# Substitutions in a minibinder against a Hyphomicrobiales plasmid stabilization protein

The starting design was an 83-residue minibinder directed at a plasmid stabilization protein from Hyphomicrobiales, or possibly a single domain of it.

Target sequence: MIYYLLPRAEEDIEQIGDYLAERSPPAAARLVEAFHEKWLRLTHFPHLGIEREDIMPGIQHVVVADYVALYRVTEEGIEIVRVFHGHRHITAGHL

Starting binder sequence: SINLPGLTVDEEDVEEFSKVVKAINKVLRAKEPKLKDAKKELKKLISFFDKMEKEGKSDFIKMFKDEYENYKDSLNDLIEKLQ

Folding the sequences together gives this model.
């Protein structure tokens, strides 16, 4: 099983990383590593995320530091859909 | 066993955790969740991780710390809402 990021998720992570890197390049590096480590874990344990049927069928979420990652399990693997700051209320319109 | 960079966990422990998580998700997605059910699942989650700690399963605890806290927070939020 593999993982892949949708273009919007890549943009989300890039913006988060760039913002943090302006303040602390080491902290940005650690966060990016934490994201990749979580994606790898999802390929081994795809169904341990909280189910978010209220957003969209088949959507689950996990937490990485202060961020919430939305993902789906597809035939090809783990699809990372979006990454948001954890206090944000997430709805179908955010996808 | 399941091997990830720097961490090794037993498949039987992961299977048991998966059953715990499945039961929690059933309560969280219920149209009319019951306070008693949410409290029961919270107790089961805490008891499962207490067992992992007592058995010295430090790699398991490190691997799933985020999931443990996330499910615990979600159940506590539901319990508060229902009280």
């Amino acid at each position: 099983m593999i993982y892949y990021l949708l273009p919007r998720a890549e943009e989300d992570i890039e913006q988060i990383g760039d913002y943090l890197a302006e303040r602390s390049p080491p902290a940005a590096a650690r966060l990016v590593e934490a994201f990749h480590e979580k994606w790898l874990r999802l390929t081994h344990f795809p169904h341990l995320g909280i189910e978010r049927e209220d957003i969209m069928p088949g959507i689950q979420h996990v937490v990485v530091a202060d961020y919430v990652a939305l993902y789906r399990v597809t035939e090809e693997g783990i699809e990372i859909v979006r990454v948001f700051h954890g206090h944000r209320h997430i709805t179908a319109g955010h996808l | 066993s399941i091997n990830l960079p720097g961490l090794t966990v037993d498949e039987e422990d992961v299977e048991e955790f998966s059953k715990v998580v499945k039961a929690i998700n059933k309560v969280l997605r219920a149209k009319e969740p019951k306070l008693k059910d949410a409290k029961k699942e919270l107790k089961k989650l805490i008891s499962f991780f207490d067992k992992m700690e007592k058995e010295g399963k430090s790699d398991f605890i490190k691997m799933f710390k985020d999931e443990y806290e996330n499910y615990k927070d979600s159940l506590n939020d539901l319990i508060e809402k229902l009280q």

Every structure and outcome below reflects a computer's prediction of the interface, and none was measured at the bench.

The binder's first and third helices lay against a target loop running from Phe45 to Glu51. Binder Ile2, Leu4, Val14, Met63 and Phe64 gathered around target Phe45, while Phe17, Val21, Phe64 and Tyr71 covered target Leu48. On the polar side, binder Asn25 and Arg29 met target Glu51, Asp66 and Glu67 paired with target Lys38, and Asn70 reached target His61.

Each variant was built on and compared with the reference, the best design up to that point.

## 1. Leu28Val

Binder Leu28, in helix 1, only grazed target Ile50. With valine there, the variant was predicted to bind much more weakly and was dropped.

Val28 had no stable target contact. Binder Arg29 now packed against target Glu51, but Asn70 lost its hydrogen bond to target His61. So faint an original contact hardly explains the drop; leucine may have helped hold the binder's helices in position.

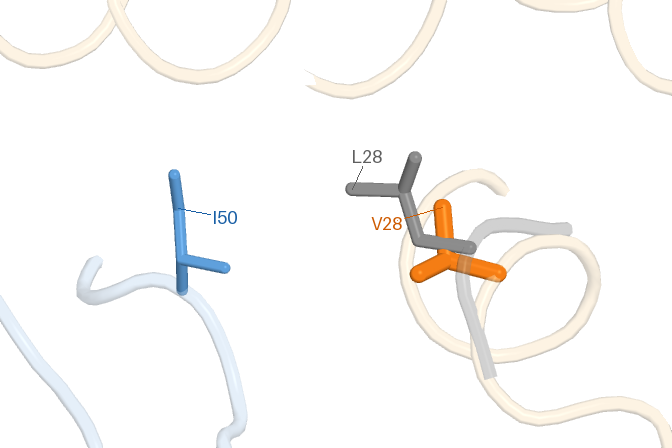
Leu28Val near target Ile50, with the old side chain in gray, the new one in orange and the target in blue. The close-ups each come from a single predicted structure, whose polar contacts are dashed; the text goes by what most predictions agree on, which may be fewer bonds.

## 2. Leu28Met + Tyr71Asn

Binder Leu28 sat at the fringe of target Ile50. Tyr71, in helix 3, packed against target Leu48 and Ile50 and hydrogen-bonded to the backbone from Leu48 through Ile50. Predicted binding was much weaker, so the starting design stayed the reference.

Met28 made no lasting contact, and Asn71 only brushed the loop. Binder Asn25 gained a bond to the target Gly49 backbone, but Asn70 lost its hold on target Ile50 and His61. A small polar residue at 71 probably left the hydrophobic patch poorly covered, though Met28 may share the blame.

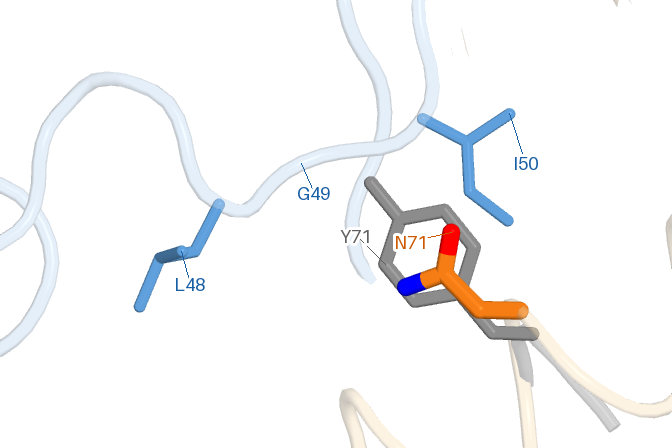
Tyr71Asn beside target Leu48, Gly49 and Ile50.

## 3. Val14Arg + Met63Leu

Binder Val14 and Met63 both rested on target Phe45, and Met63 also met target Arg41 through packing and a backbone hydrogen bond. The variant was predicted to bind more weakly and was set aside.

Arg14 still touched Phe45, whereas Leu63 kept only the Arg41 contacts. Binder Phe17 and Ser18 replaced Ile2 and Leu4 on Phe45, and Val21 left target Leu48. Either substitution could have disturbed the fit around the ring.

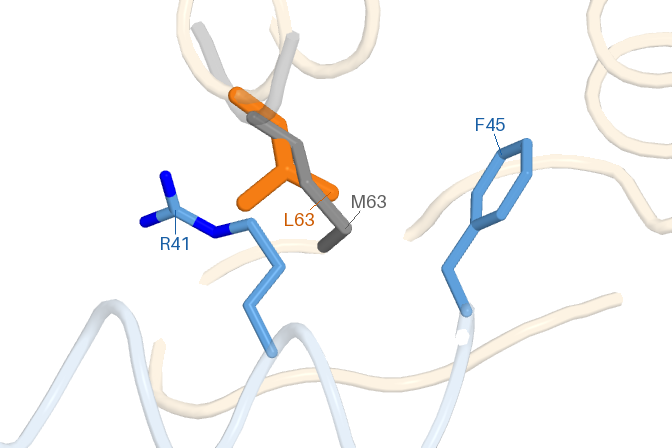
Met63Leu with target Arg41 and Phe45.

## 4. Val21Ile + Asn25Ile

In helix 1, binder Val21 packed against target Leu48, while Asn25 lay on target Glu51 and hydrogen-bonded to its backbone. This pair was predicted to bind far more weakly and was not kept.

The variant could not be placed reliably on the target, so its contacts were unknown. Isoleucine cannot make asparagine's side-chain hydrogen bond, and extra bulk at 21 may have crowded the loop, but both explanations were conjecture.

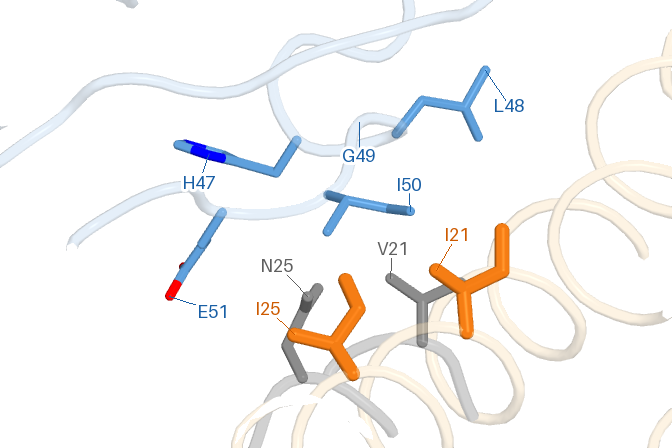
Val21Ile + Asn25Ile along the target loop from His47 to Glu51.

## 5. Phe17Ile + Arg29Trp

Binder Phe17 leaned on target Leu48, and Arg29 formed a salt bridge with target Glu51. The prediction was for much weaker binding, leaving the reference unchanged.

Ile17 still reached Leu48. Trp29 bonded to the Glu51 backbone and spread across target Glu51, Arg52 and Asp54. A bulky aromatic ring may have suited this charged surface poorly despite the added contacts, although its effect was not separated from that of Ile17.

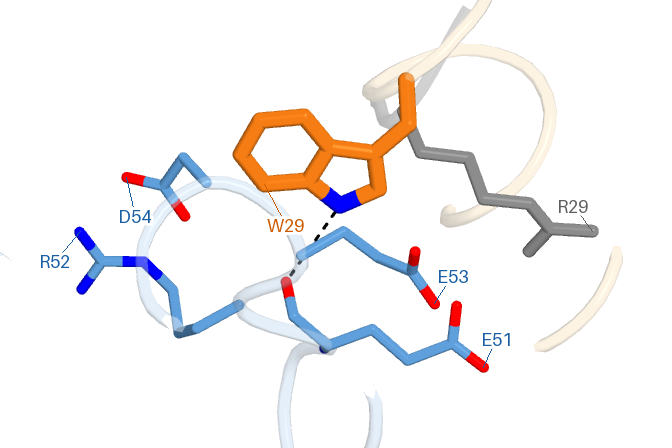
Arg29Trp next to target Glu51, Arg52, Glu53 and Asp54.

## 6. Leu4Ala

Leu4, on the binder's N-terminal strand, packed against target His44 and Phe45. Shortened to alanine, it gave a variant predicted to bind more weakly, which was discarded.

Ala4 made no consistent target contact. A methyl group was probably too short to supply the packing that leucine had provided.

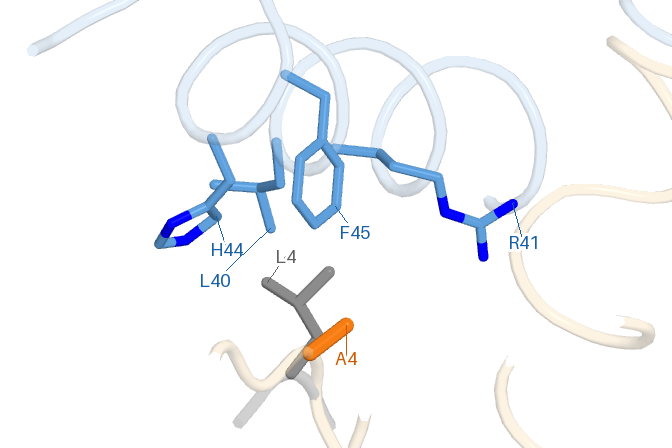
Leu4Ala facing target Leu40, Arg41, His44 and Phe45.

## 7. Lys62Glu + Asn70Glu

In helix 3, binder Lys62 just skimmed target Arg41. Asn70 packed against target Ile50 and Val63 and hydrogen-bonded to His61. The variant was predicted to bind more tightly and became the reference.

Glu62 remained marginal. Glu70 preserved asparagine's contacts, added packing on target His61, and reached target His87 with both packing and a hydrogen bond. The longer carboxylate side chain plausibly bridged the histidines, though removing a positive charge near Arg41 could also have helped.

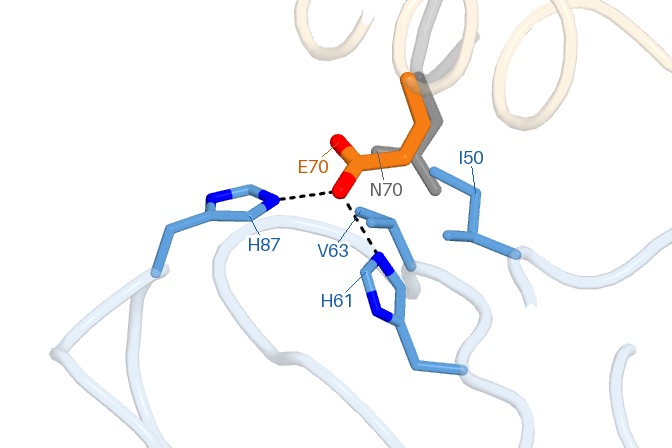
Asn70Glu among target Ile50, His61, Val63 and His87.

## 8. Phe17Ile + Arg29Val

Binder Phe17 contacted target Leu48, and Arg29 was paired with target Glu51. The variant was predicted to bind about as tightly as the reference and was not adopted.

Ile17 had no persistent contact, Val29 lay against target Glu51 and Glu53, and binder Leu4 slipped off target Phe45. Neither the ring at 17 nor the salt bridge seemed essential. This pointed to tryptophan as the problem in variant 5, although the reference had since changed.

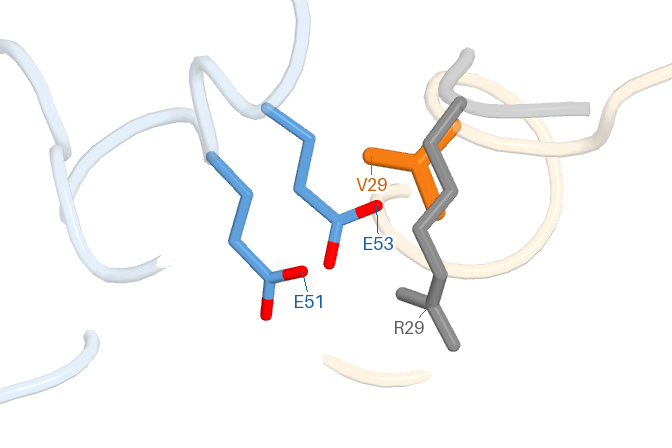
Arg29Val beside target Glu51 and Glu53.

## 9. Asn25Lys + Ser74Val

Binder Asn25 packed on target Glu51 and bonded to its backbone, while Ser74 scarcely reached target Ile50. Predicted binding was essentially unchanged, and the reference stood.

Lys25 stayed on Glu51 and hydrogen-bonded to target Gln60 and the backbone of His47 and Gly49. Val74 remained peripheral. Binder Phe17 left target Leu48 and, with Ser18, took over Phe45 from Ile2 and Leu4, while Ile2 moved to target His44. The new bonds may simply have replaced what was lost.

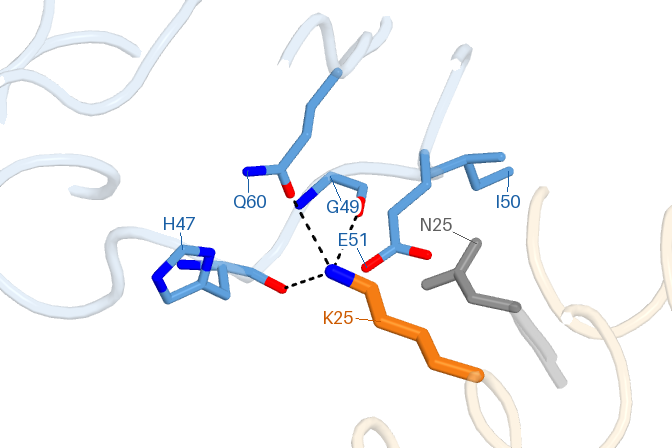
Asn25Lys with target His47, Gly49, Ile50, Glu51 and Gln60.

## 10. Met63Phe + Glu67Leu

Binder Met63 lay across target Arg41 and Phe45, with a backbone hydrogen bond to Arg41, and Glu67 formed a salt bridge with target Lys38. Much weaker binding was predicted, and neither substitution was retained.

Phe63 kept the packing but not the hydrogen bond, and Leu67 touched target Leu48 instead of Lys38. Binder Val21 lost Leu48, and Glu70 lost target His87. The rigid ring, the missing charge or both may have shifted helix 3.

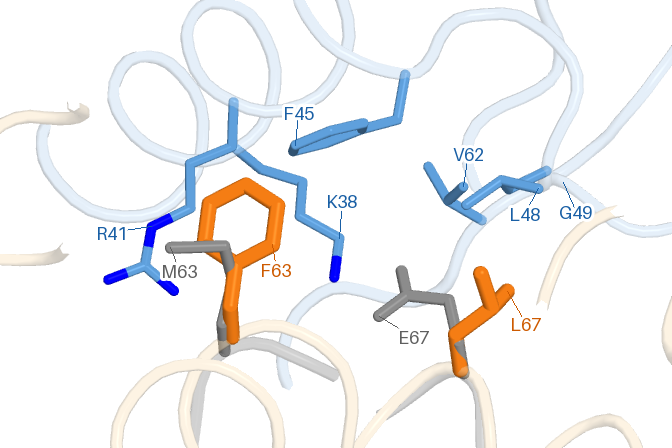
Met63Phe + Glu67Leu near target Lys38, Arg41, Phe45 and Leu48.

## 11. Tyr71Glu

Binder Tyr71 covered target Leu48 and Ile50 and bonded to the loop's backbone. The glutamate variant was predicted to bind more weakly, so tyrosine stayed.

Glu71 retained only the Ile50 packing, and binder Leu28 also settled against Ile50. A carboxylate was probably a poor match for hydrophobic side chains and nearby backbone carbonyls.

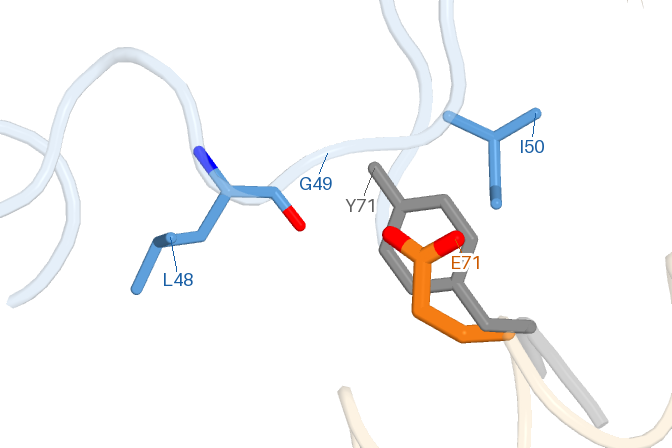
Tyr71Glu against target Leu48, Gly49 and Ile50.

## 12. Asp66Gln + Glu67Met

Binder Asp66 and Glu67 both made salt bridges with target Lys38. Replacing them gave a variant predicted to bind far more weakly, and it was abandoned.

Gln66 hydrogen-bonded to Lys38 and to the backbone of target Val63, on which it also packed. Met67 touched target Leu48, and binder Arg29 picked up target Glu53. However, Met63 lost its bond to target Arg41, and Glu70 lost target His87. As in variant 10, a hydrophobic residue at 67 accompanied these losses, suggesting that charge pairing with Lys38 helped position helix 3.

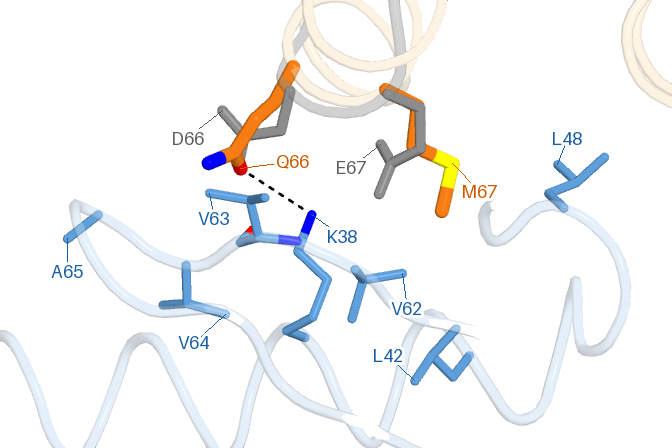
Asp66Gln + Glu67Met near target Lys38, Leu48 and Val63.

## 13. Pro5Leu

Pro5, in the loop after the binder's first strand, made only glancing contact with target Leu40. With leucine, the design was predicted to bind more tightly, and it became the new reference.

Leu5 packed along a target helix at Glu37, Leu40 and Arg41, while binder Leu4 gave up target Phe45. Leucine's reach probably let it cover surface that proline could not, and the freer backbone may also have helped.

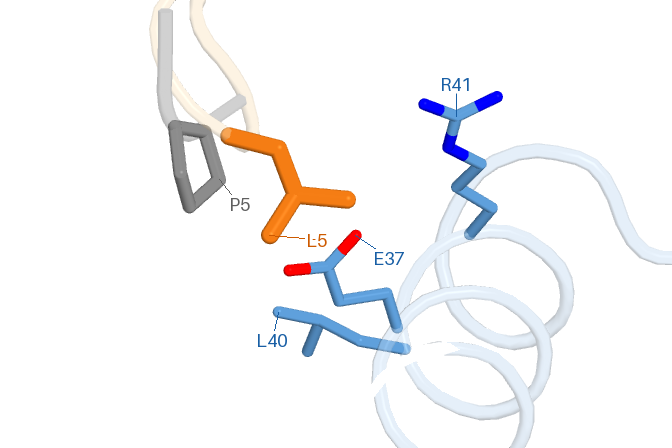
Pro5Leu alongside target Glu37, Leu40 and Arg41.

## 14. Glu62Met

Binder Glu62 had only a faint contact with target Arg41. Methionine made no appreciable difference to predicted binding and was not carried forward.

Met62 was equally peripheral. A negative charge here thus seemed unnecessary, which favored Glu70 as the source of the gain in variant 7 without excluding a benefit from removing lysine.

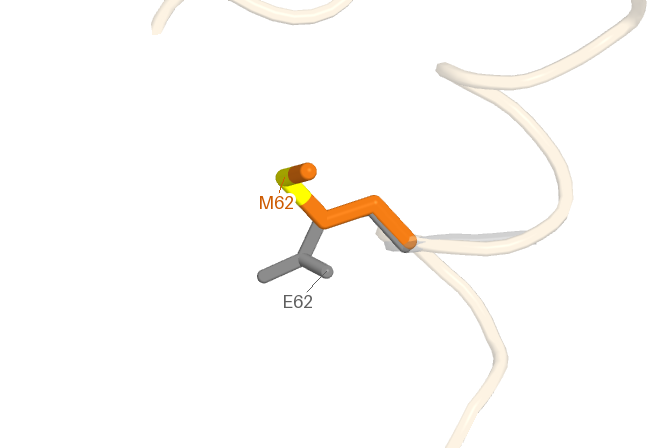
Glu62Met, with no target residue near enough to be drawn.

## 15. Leu5Gln

Binder Leu5 rested on target Glu37, Leu40 and Arg41. The variant was predicted to bind about as well as the reference, which kept its leucine.

Gln5 lost Leu40 but packed on Glu37 and Arg41, hydrogen-bonding to Arg41 and the Glu37 backbone. Polar bonds apparently made up for lost hydrophobic contact, so reach may have mattered more than polarity here.

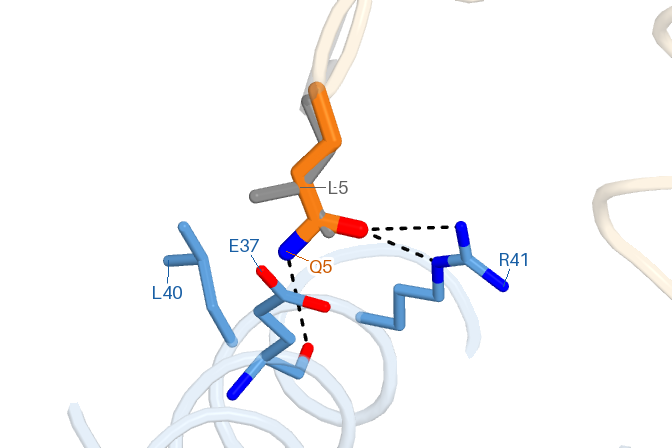
Leu5Gln with target Glu37, Leu40 and Arg41.

## 16. Leu4Trp + Asp66Trp

In the reference, binder Leu4 packed against target Leu40, Arg41 and His44, and Asp66 paired with target Lys38. Predicted binding became much weaker, and both substitutions were dropped.

Trp4 kept Arg41 and His44 but not Leu40, while Trp66 found no stable partner. Binder Glu67 gained a salt bridge to Arg41, but Leu5 and Met63 stopped packing on that residue, and Glu70 stopped packing on target His61. Crowding around Arg41 and the lost Asp66 charge were both plausible causes.

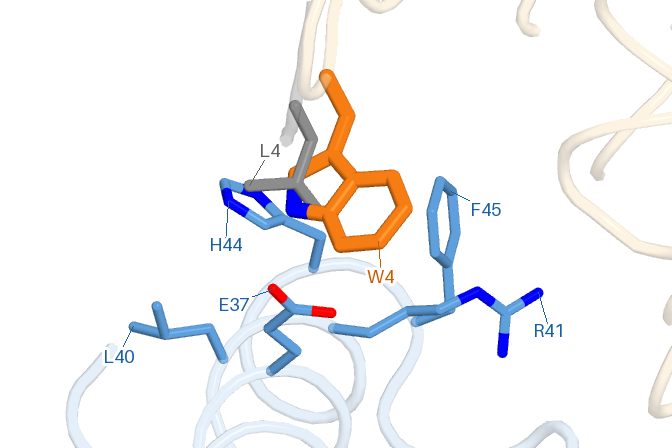
Leu4Trp among target Glu37, Leu40, Arg41, His44 and Phe45.

## 17. Ser18Leu + Tyr71Leu

Binder Ser18 lightly brushed target Leu48, while Tyr71 packed on target Leu48 and Ile50 and bonded to the loop's backbone. The variant was predicted to bind comparably to the reference and did not replace it.

Leu18 only skimmed target His47 and Leu48. Leu71 kept the Ile50 packing without the hydrogen bonds. Binder Asn25 gained Ile50 and a bond to the target Gly49 backbone, and Glu67 touched Leu48 as Val21 left it. These adjustments may have offset the loss of tyrosine.

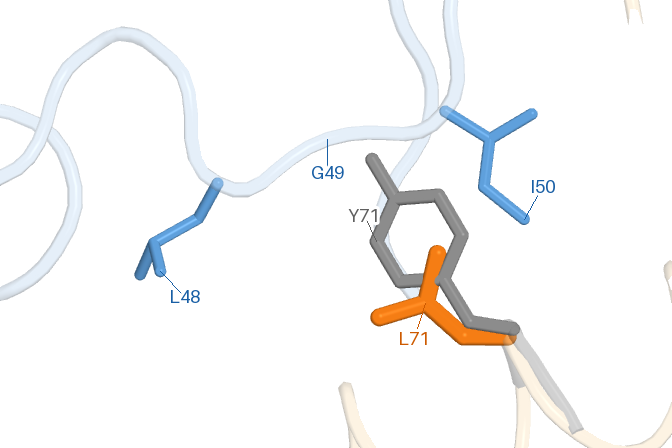
Tyr71Leu, from the double variant, beside target Leu48, Gly49 and Ile50.

## 18. Tyr71Leu

Here only binder Tyr71 changed, with its packing and backbone bonds along target Leu48 to Ile50. Predicted binding was again level with the reference, which was retained.

Leu71 packed on Ile50, joined by binder Leu28, and Asn25 bonded to the target Gly49 backbone. Leu18 had therefore not been needed to compensate. Glutamate had also kept Ile50 contact yet fared worse, suggesting that hydrophobic character mattered more here than tyrosine's hydrogen bonds.

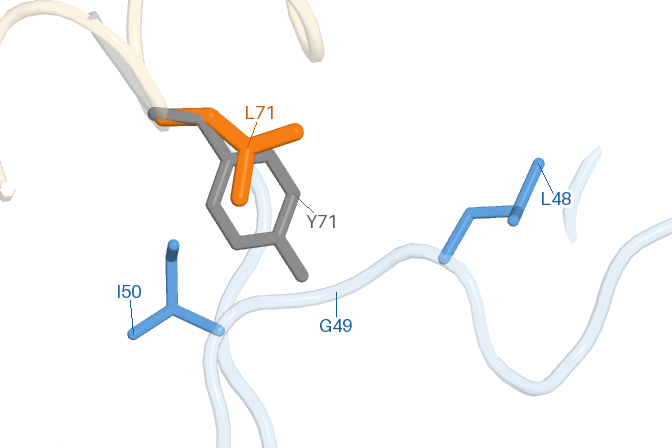
Tyr71Leu alone, beside target Leu48, Gly49 and Ile50.

## The final design and the target's preferences

The best design was variant 13, carrying Pro5Leu + Lys62Glu + Asn70Glu. It was predicted to bind much more tightly than the starting design, with a confidently modelled interface.

Final binder sequence: SINLLGLTVDEEDVEEFSKVVKAINKVLRAKEPKLKDAKKELKKLISFFDKMEKEGKSDFIEMFKDEYEEYKDSLNDLIEKLQ

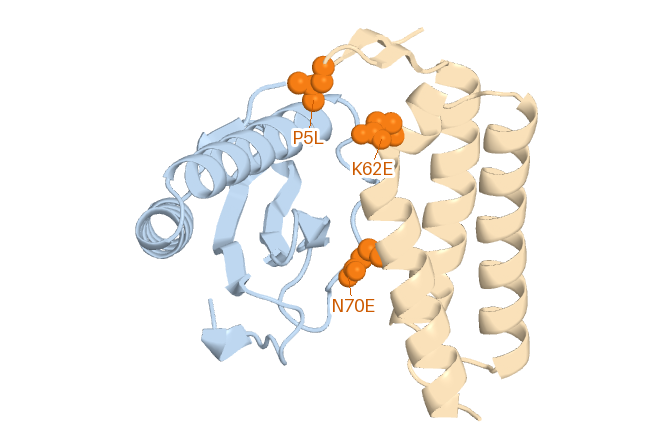
The final complex, with the target in pale blue, the binder in pale orange and the side chains that differ from the start as orange spheres.

The predictions favored hydrophobic cover over target Phe45, Leu48 and Ile50, supplied by binder Ile2, Val14, Phe17, Val21, Met63, Phe64 and a tyrosine or leucine at 71. Against the target helix from Glu37 to His44, they favored leucine at binder position 4 and a side chain with reach, leucine or glutamine, at 5. Around this core, they favored acidic residues at binder 66 and 67 for target Lys38, glutamate at 70 for target His61 and His87, and a hydrogen-bond donor at 25 for the loop's backbone. Binder positions 18, 62 and 74 tolerated the changes tried, as did 17 and 29 when given isoleucine and valine.

The predictions disfavored alanine at binder position 4, valine at 28 and glutamate at 71. On the less direct evidence of paired substitutions, they also argued against replacing Met63, making 25 or 67 hydrophobic, putting asparagine at 71, or placing tryptophan at 4, 29 or 66.